# Mutating a minibinder against a Collinsella HEPN AbiU2-like protein

The target, a HEPN AbiU2-like domain-containing protein from Collinsella: MYHESDHTVDAAKKELNAGLLELLERCSYLYNEAFYANTKLAILRELSKASSDYENEVICAGCFFRFTQLALTESCFMNCARLFDAKSDVNIGNLIEDVKSHSAEIDALAISLFNDRPNFDRLNPIVHPLAKDEERFYPK

The starting 64-residue minibinder: MFQEIFRSFVEVINTDDPDEAVEILKSYYGPDDEEIKELIKEAVKNGNKPLLFFLIILLAAASS

Computed backbone of the complex, before any changes:
């Protein structure tokens, strides 16, 4: 005897599907933060190379290079801080906890979405307009 | 764990070799599902970095 069984199961399936889409949106937001942090690190590495290879030129523009390095460092830290921001509803910890709480259903649905390439590709362009330029920063 | 996710993501997006990407993620999160490994390889081949990030989240959740 299960007087809510059919409606409860259907509601759980709807909640899971909505939860998966919302989870993918949070994943995309956090991906963008990680991508920007990595891009800023790559720029900082190039500035560090320039300091070693072009010491006299860097010394001549010393305030500019120093301020630029400090600004990029602070901006990169802010990207990382947002990834772990306990005050935000969107952070890596909450994302992982949601995956662990619904792991079997989420794994099955996620694998199905990845095997259905058209649906995943539609999500990708929506949440990735700036990431189309990332090949410029990561030459193969 | 959280630092590992960012570190592993940076390492994986800086490689063009699908087999190397699988080995990198195995070193962080241990041996895993053959379907996930194939998805990692396909994501590297296609340059699909958002998929790589999502797969890393799945691996981290499974290993913790």
């Amino acid at each position: 005897m299960y007087h809510e069984s059919d409606h409860t199961v259907d509601a759980a399936k709807k909640e899971l599907n909505a939860g998966l889409l919302e989870l993918l949106e949070r994943c995309s937001y956090l991906y963008n933060e990680a991508f920007y942090a990595n891009t800023k690190l790559a720029i900082l590495r190039e500035l560090s190379k320039a300091s070693s290879d072009y010491e006299n030129e860097v010394i001549c523009a010393g305030c500019f290079f120093r301020f630029t390095q400090l600004a990029l460092t602070e901006s990169c830290f802010m990207n990382c801080a947002r990834l772990f921001d306990a005050k935000s509803d969107v952070n890596i910890g909450n994302l992982i906890e949601d995956v662990k709480s619904h792991s079997a259903e989420i794994d099955a649905l996620a694998i199905s979405l990845f095997n259905d390439r058209p649906n995943f590709d539609r999500l990708n362009p929506i949440v990735h307009p700036l990431a189309k330029d990332e090949e410029r920063f990561y030459p193969k | 764990m959280f630092q590992e996710i960012f570190r592993s993501f940076v390492e994986v997006i800086n490689t063009d070799d699908p087999d190397e990407a699988v080995e990198i993620l195995k070193s962080y999160y241990g041996p895993d599902d053959e379907e996930i490994k194939e998805l990692i390889k396909e994501a590297v081949k296609n340059g699909n970095k958002p998929l790589l990030f999502f797969l890393i989240i799945l691996l981290a959740a499974a290993s913790s």

The site is a largely helical, hydrophobic surface. Helix 1 of the binder sets F2 and I5 against target I92 and I96, F6 against A34, A37 and L41, and V10 and I13 against N38. From binder helix 4, F53 and F54 meet the target around C27, while L51 and L55 join L39 of helix 3 around target F114.

All structures and effects on binding here are computed by structure prediction, and none is measured. Each trial mutates the binder and is compared with the incumbent, the best design so far, which is initially the starting sequence.

## Trial 1: I5E+F6M+E35Y

I5E+F6M+E35Y is predicted to bind worse than the incumbent, and the variant cannot be placed reliably. Binder I5 rests on target I92 and I96, where a glutamate would put charge against hydrocarbon. F6M swaps a rigid ring for a flexible chain, while binder E35 only grazes target I111. Any of the three could be responsible.

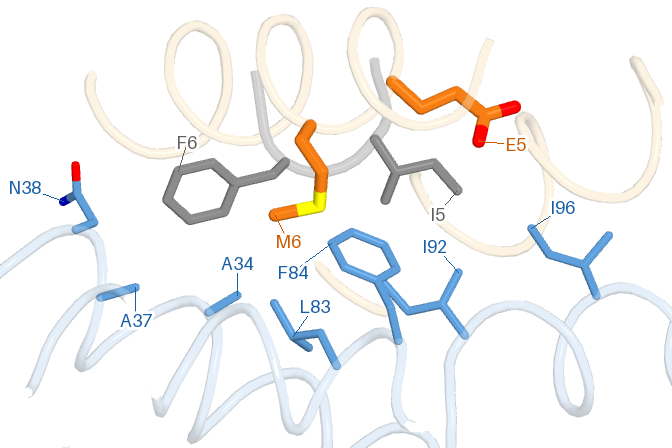
F6M and I5E laid onto the earlier pose near target A34, A37, I92 and I96, with old side chains gray, new ones orange and target residues blue. These views use one predicted model apiece and draw its polar contacts as dashes; the description keeps to bonds found in a majority of the models.

## Trial 2: N14S+F54E

N14S+F54E comes out far behind in the prediction, with no dependable pose. Binder N14 hardly reaches target N38, but F54 lies among target L23, L24, C27, A110 and F114. Burying a carboxylate in that nonpolar pocket is the likelier problem, since it would shed water without gaining a partner.

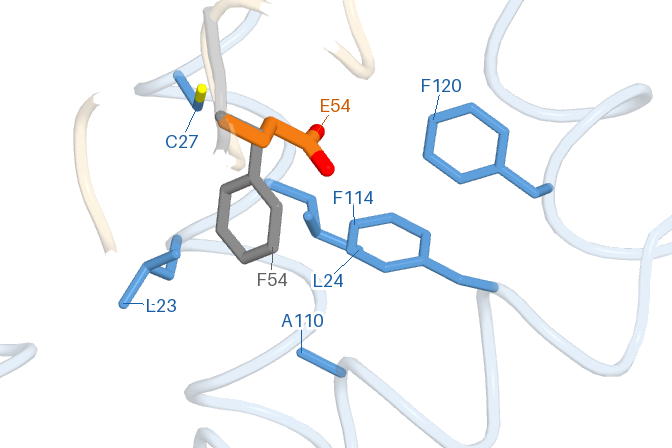
F54E laid onto the earlier pose among target L23, L24, C27, A110 and F114.

## Trial 3: F6Y+E35D

With F6Y+E35D, predicted binding is much worse and the placement is uncertain. E35D shortens a side chain at the margin of the interface. F6Y adds a hydroxyl to a ring that sits against target A34, A37 and L41, whose side chains cannot hydrogen-bond to it.

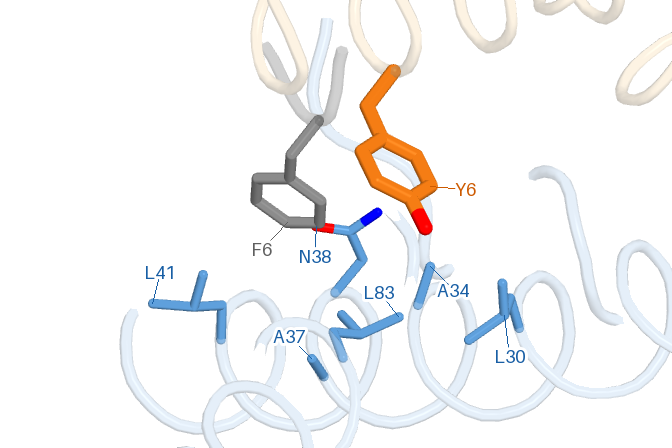
F6Y near target A34, A37, N38 and L41.

## Trial 4: P50F+F53V+A61V

P50F+F53V+A61V falls far behind in the prediction and yields no trustworthy complex. The mutations add bulk where binder P50 meets target Y31 and H128 and where A61 meets target V99. They also remove the F53 ring spanning target C27, L30, Y31 and A34. Crowding, a cavity or both could explain the loss.

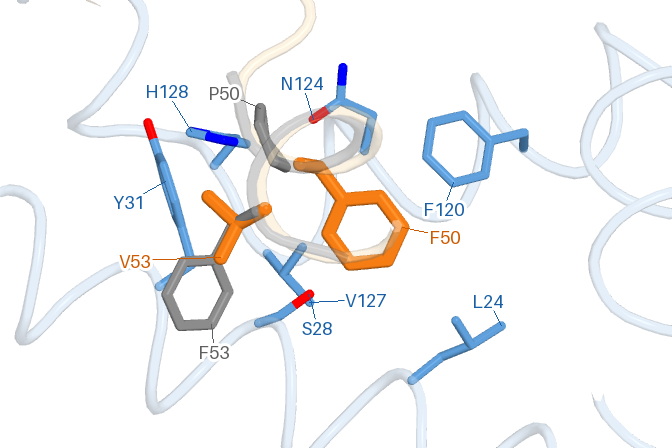
P50F and F53V laid onto the earlier pose near target Y31, F120 and H128.

## Trial 5: L39Q+F54L

L39Q+F54L is predicted to bind much worse, again without a settled pose. Both original residues touch target F114. Glutamine makes position 39 polar, while leucine keeps position 54 hydrophobic but is smaller and branched. If F54L is the cause, the pocket needs the size or flatness of a ring as well as hydrophobicity.

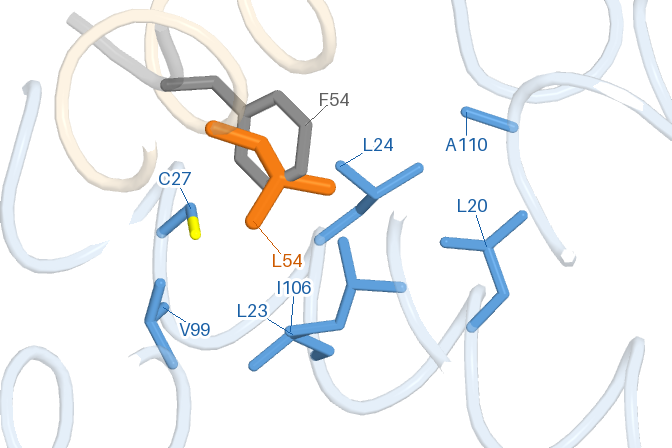
F54L near target L23, L24, C27 and A110.

## Trial 6: L39R+L58A

The prediction puts L39R+L58A behind the incumbent and leaves its position unresolved. Arginine replaces a leucine lying on target F114 and may bring positive charge near target R117. Alanine trims a side chain that only brushes target V99 and D107. Their effects cannot be separated.

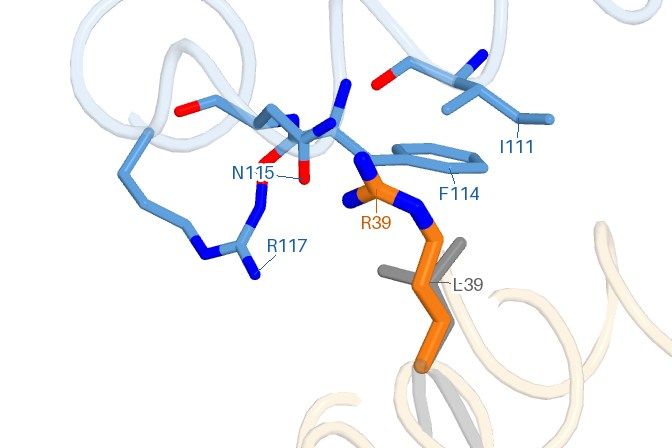
L39R laid onto the earlier pose near target I111, F114, N115 and R117.

## Trial 7: F6Y+L51Y

F6Y+L51Y comes out far behind in the prediction, with no reliable docking. Binder L51 leans on target F114, and tyrosine may be too bulky there. Both variants carrying F6Y have now lost heavily, which casts suspicion on its hydroxyl, though it always has a companion mutation.

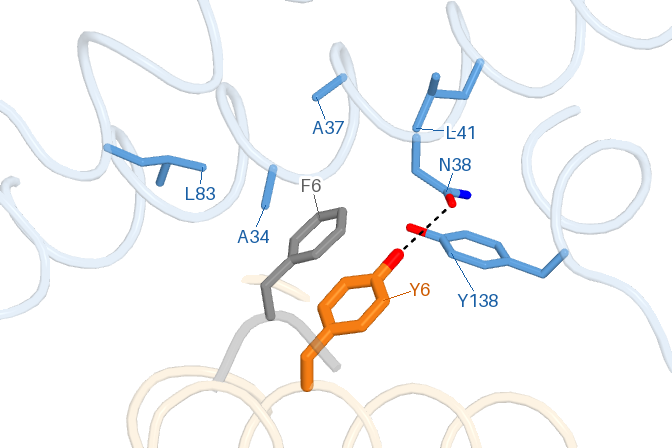
F6Y beside target A34, A37, L41 and L83.

## Trial 8: F2E+L39N

F2E+L39N is predicted to bind far better and becomes the incumbent. Binder E2 keeps the old ring's contacts with target F84, I92 and G93 but gives up I96. N39 leaves target F114 and only skims I111. On binder helix 4, K49 gains target F35, P50 gains F114 while leaving H128, and L51 gains I111. Binder L58 now rests against target V99, D107 and I111.

Replacing two hydrophobic residues with polar ones may let helix 4 seat better, but the contacts do not clearly explain so large a gain or assign it to either mutation.

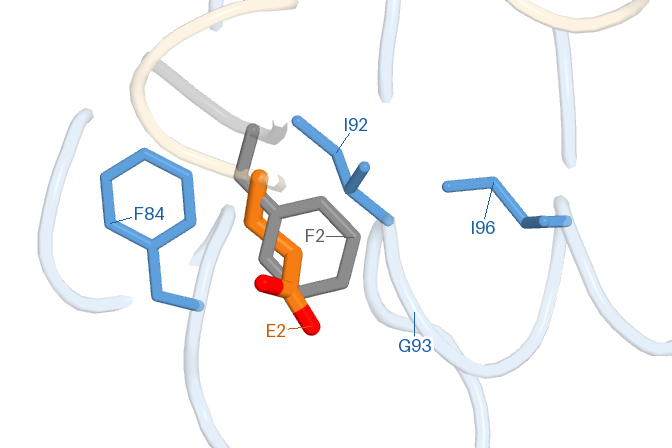
F2E beside target F84, I92, G93 and I96.

## Trial 9: V10L+L58H

V10L+L58H is predicted to bind much worse than the new incumbent. Binder H58 forms a hydrogen bond to target D107, at the price of leucine's contacts with V99 and I111. L10 touches target N38 just as valine does, while binder F6 trades target L41 for F84. The larger leucine may nudge helix 1, and the new hydrogen bond is not enough to rescue the pair.

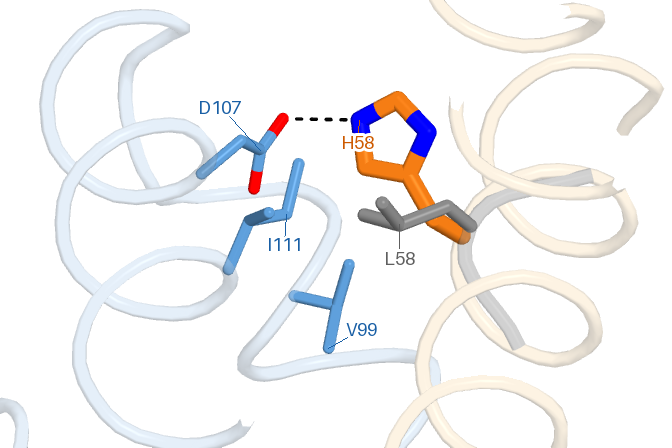
L58H near target V99, D107 and I111.

## Trial 10: P50A+L58H

P50A+L58H comes out behind in the prediction. Binder H58 makes the same exchange, bonding to target D107 while releasing V99 and I111. A50 keeps target Y31 and F114 and adds F120, so position 50 loses no partner. Proline's rigidity near the start of helix 4 may matter, but the contacts leave the cause open.

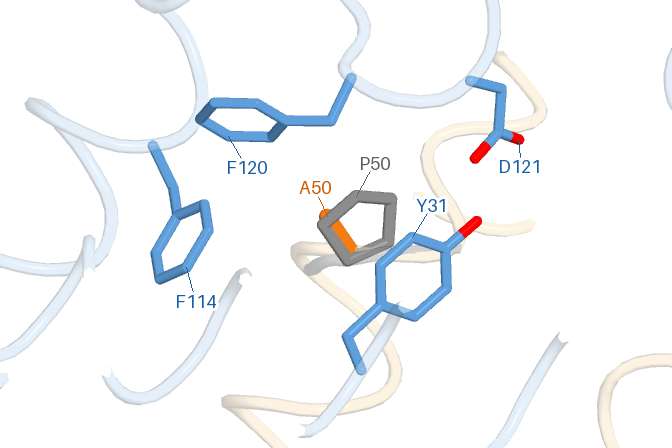
P50A near target Y31, F114, F120 and D121.

## Trial 11: P50A+F53L+A62K

For P50A+F53L+A62K, predicted binding is far worse and no convincing pose emerges. Binder A62 has no lasting target contact, whereas P50 and F53 both press on target Y31, with F53 also covering C27 and L30. Shrinking both at once plausibly leaves that patch poorly filled.

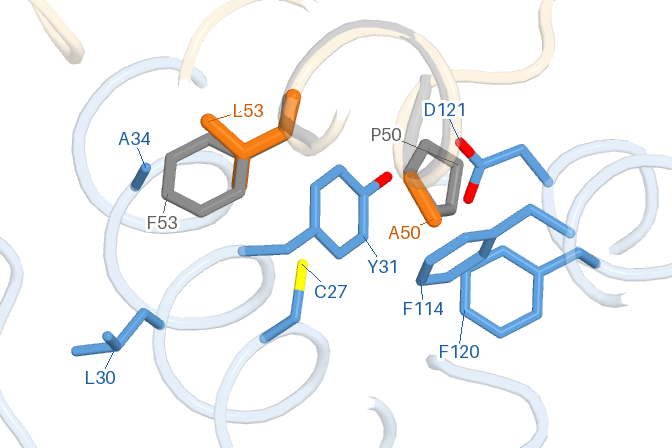
F53L and P50A laid onto the earlier pose near target C27, L30, Y31 and F114.

## Trial 12: N14S+F54V

N14S+F54V trails far behind in the prediction and cannot be positioned with confidence. In the incumbent, F54 contacts target L23, C27, A110, I111 and F114, a span too wide for valine. N14S alters only a glancing contact with target N38. Glutamate, leucine and valine at 54 all accompany large losses, which points to a need for the ring.

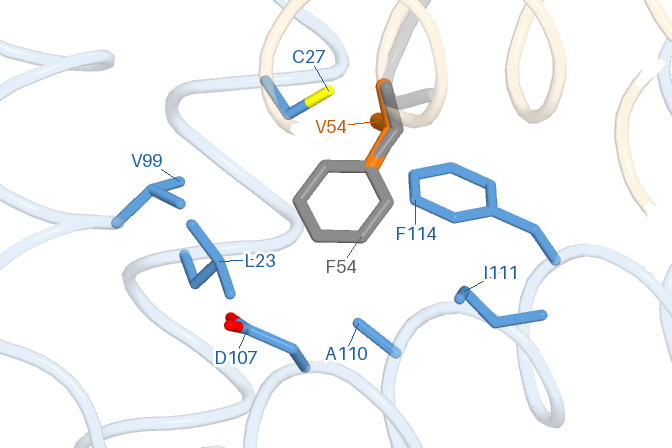
F54V laid onto the earlier pose among target L23, C27, A110, I111 and F114.

## Trial 13: I5V+L58H+A62K

I5V+L58H+A62K comes out ahead in the prediction, and all three mutations join F2E+L39N in the incumbent. Binder V5 keeps target I92 but releases I96, which binder A60 now touches. H58 again hydrogen-bonds to target D107, and binder F6 leaves target L41. K62 finds no steady partner, although its charge could complement D107 from a distance.

Because L58H also appears in two losing variants, its hydrogen bond alone cannot explain the gain. The benefit may come from its companions or from the combination.

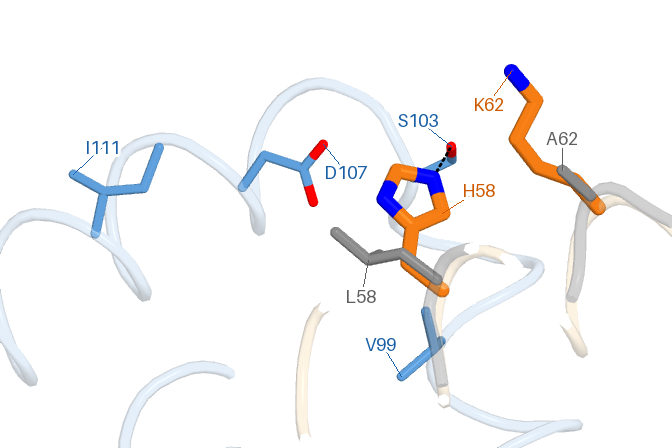
L58H and A62K near target V99, S103, D107 and I111.

## Trial 14: N46R+P50A

N46R+P50A is level with the incumbent in the prediction and is not kept. Unlike the asparagine it replaces, binder R46 engages the target, with a salt bridge to D121, a hydrogen bond to the R117 backbone and contact with F120. The pose shifts: A50 keeps target Y31 but trades F114 and N119 for V127 and H128, and binder K62 pairs with target D107.

Meanwhile, binder N48 loses its hydrogen bonds to target N115 and the F114 backbone, and L51 swaps target I111 for F120. Gains and losses appear to cancel.

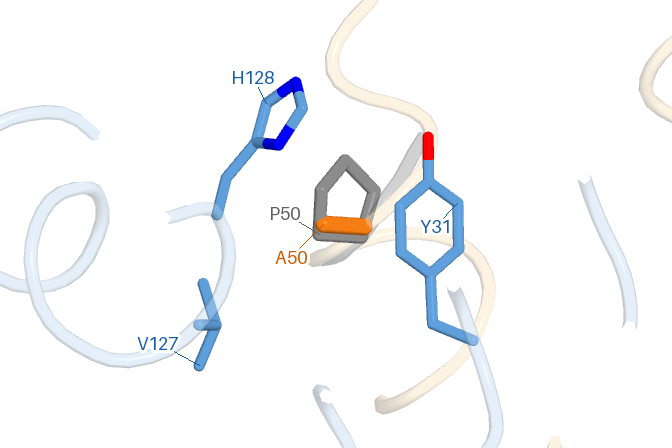
P50A near target Y31, V127 and H128, with the old binder laid onto the new pose.

## Trial 15: I13L+E35Y+P50A

I13L+E35Y+P50A is predicted to bind about as well as the incumbent, which stays. Binder L13 preserves the contact with target N38, and Y35 reaches target A110, I111 and F114, where glutamate has no regular contact. In the shifted pose, binder N39 bonds to the target A110 backbone, but A50 retains only target Y31, N48 loses its hydrogen bonds and L51 leaves target I111. The new aromatic packing seems only to replace what is lost.

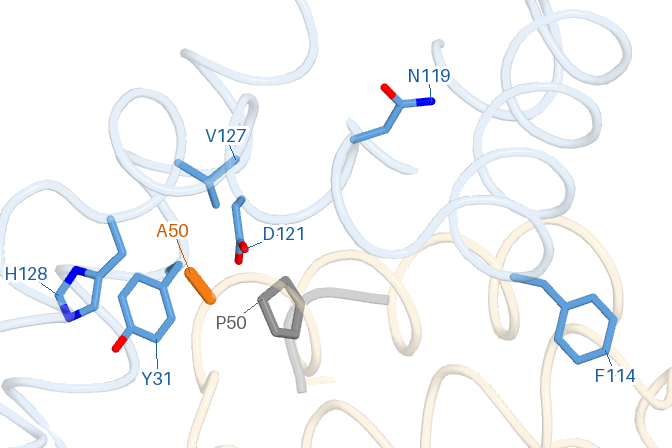
P50A near target Y31, F114 and N119.

## Trial 16: E4K+F53L

E4K+F53L is predicted to bind far worse. Binder position 4 makes no steady target contact with either charge, and L53 still touches target C27, L30 and Y31. Yet the pose moves, separating binder N48 from target N115, P50 from F114 and L51 from I111. A new salt bridge from binder K62 to target D107 does not compensate. Leucine may reach the same neighbors as phenylalanine while fitting them less closely.

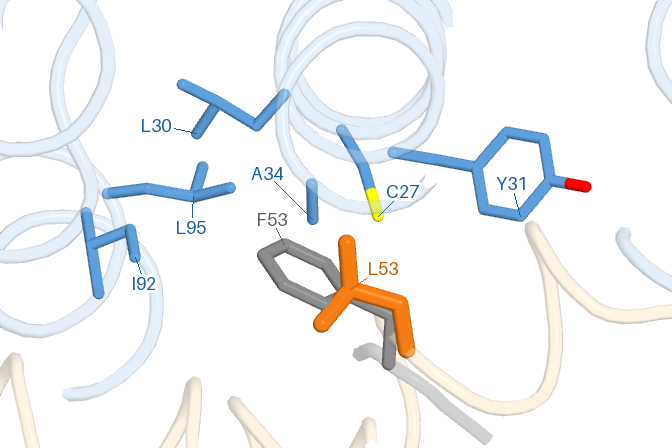
F53L beside target C27, L30, Y31 and A34.

## Trial 17: A43S+F53L

A43S+F53L also lands far behind in the prediction. Binder S43 gains only a faint touch on target F120, and L53 keeps the ring's partners. The pose shifts again, costing binder N48 its hydrogen bonds and P50 its contact with target F114, although binder K49 forms a salt bridge to target E134. With large losses beside two different peripheral mutations, F53L is the likely cause.

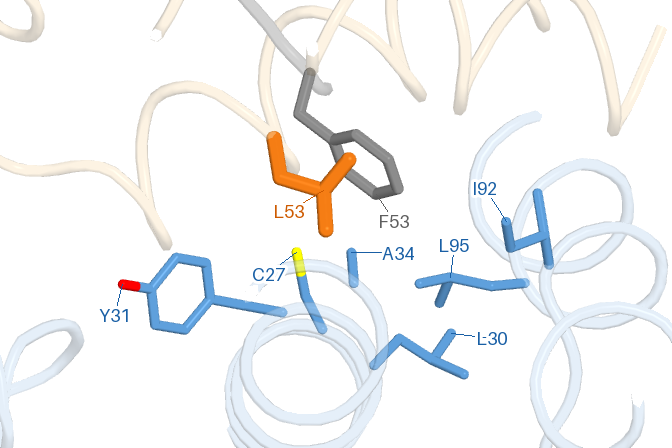
F53L near target C27, L30, Y31 and L95.

## The resulting design

The best design overall comes from trial 13 and carries F2E+I5V+L39N+L58H+A62K. It is predicted to bind far better than the start, with a confidently modelled interface.

Its sequence: MEQEVFRSFVEVINTDDPDEAVEILKSYYGPDDEEIKENIKEAVKNGNKPLLFFLIIHLAAKSS

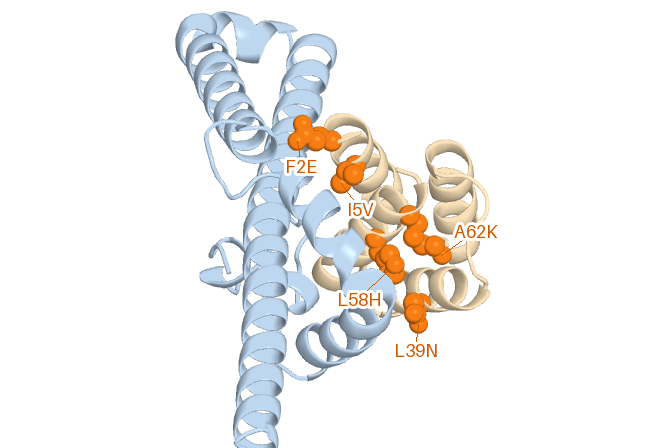
The whole final complex, with the target pale blue, the binder pale orange and side chains that differ from the start as orange spheres.

## What this target wants from a binder

The predictions favor phenylalanine at three binder positions. F6 meets target A34, A37, C80, L83 and F84; F53 covers target C27, L30 and Y31; and F54 fills the space by target L24, C27, I106, D107 and A110. Every variant replacing one of them falls behind, though never through a single mutation alone. Binder F9, L51, I57, A60 and A61 extend this nonpolar surface in the model.

Around that core, the predictions favor polar residues at 2 and 39, as the pair E2 and N39, and V5, H58 and K62 as a set, with H58 bonding to target D107. Binder N48 and N14 supply modelled hydrogen bonds near target N115 and to N38, respectively. Proline remains the choice at 50, against target Y31 and F114, although alanine can break even when other mutations add contacts.

The predictions argue against smaller aliphatic residues at 53 and 54, charge at 54, and tyrosine or methionine at 6. They also show no net gain when new peripheral contacts come with a shifted pose that pulls binder N48 and P50 away from target F114 and N115.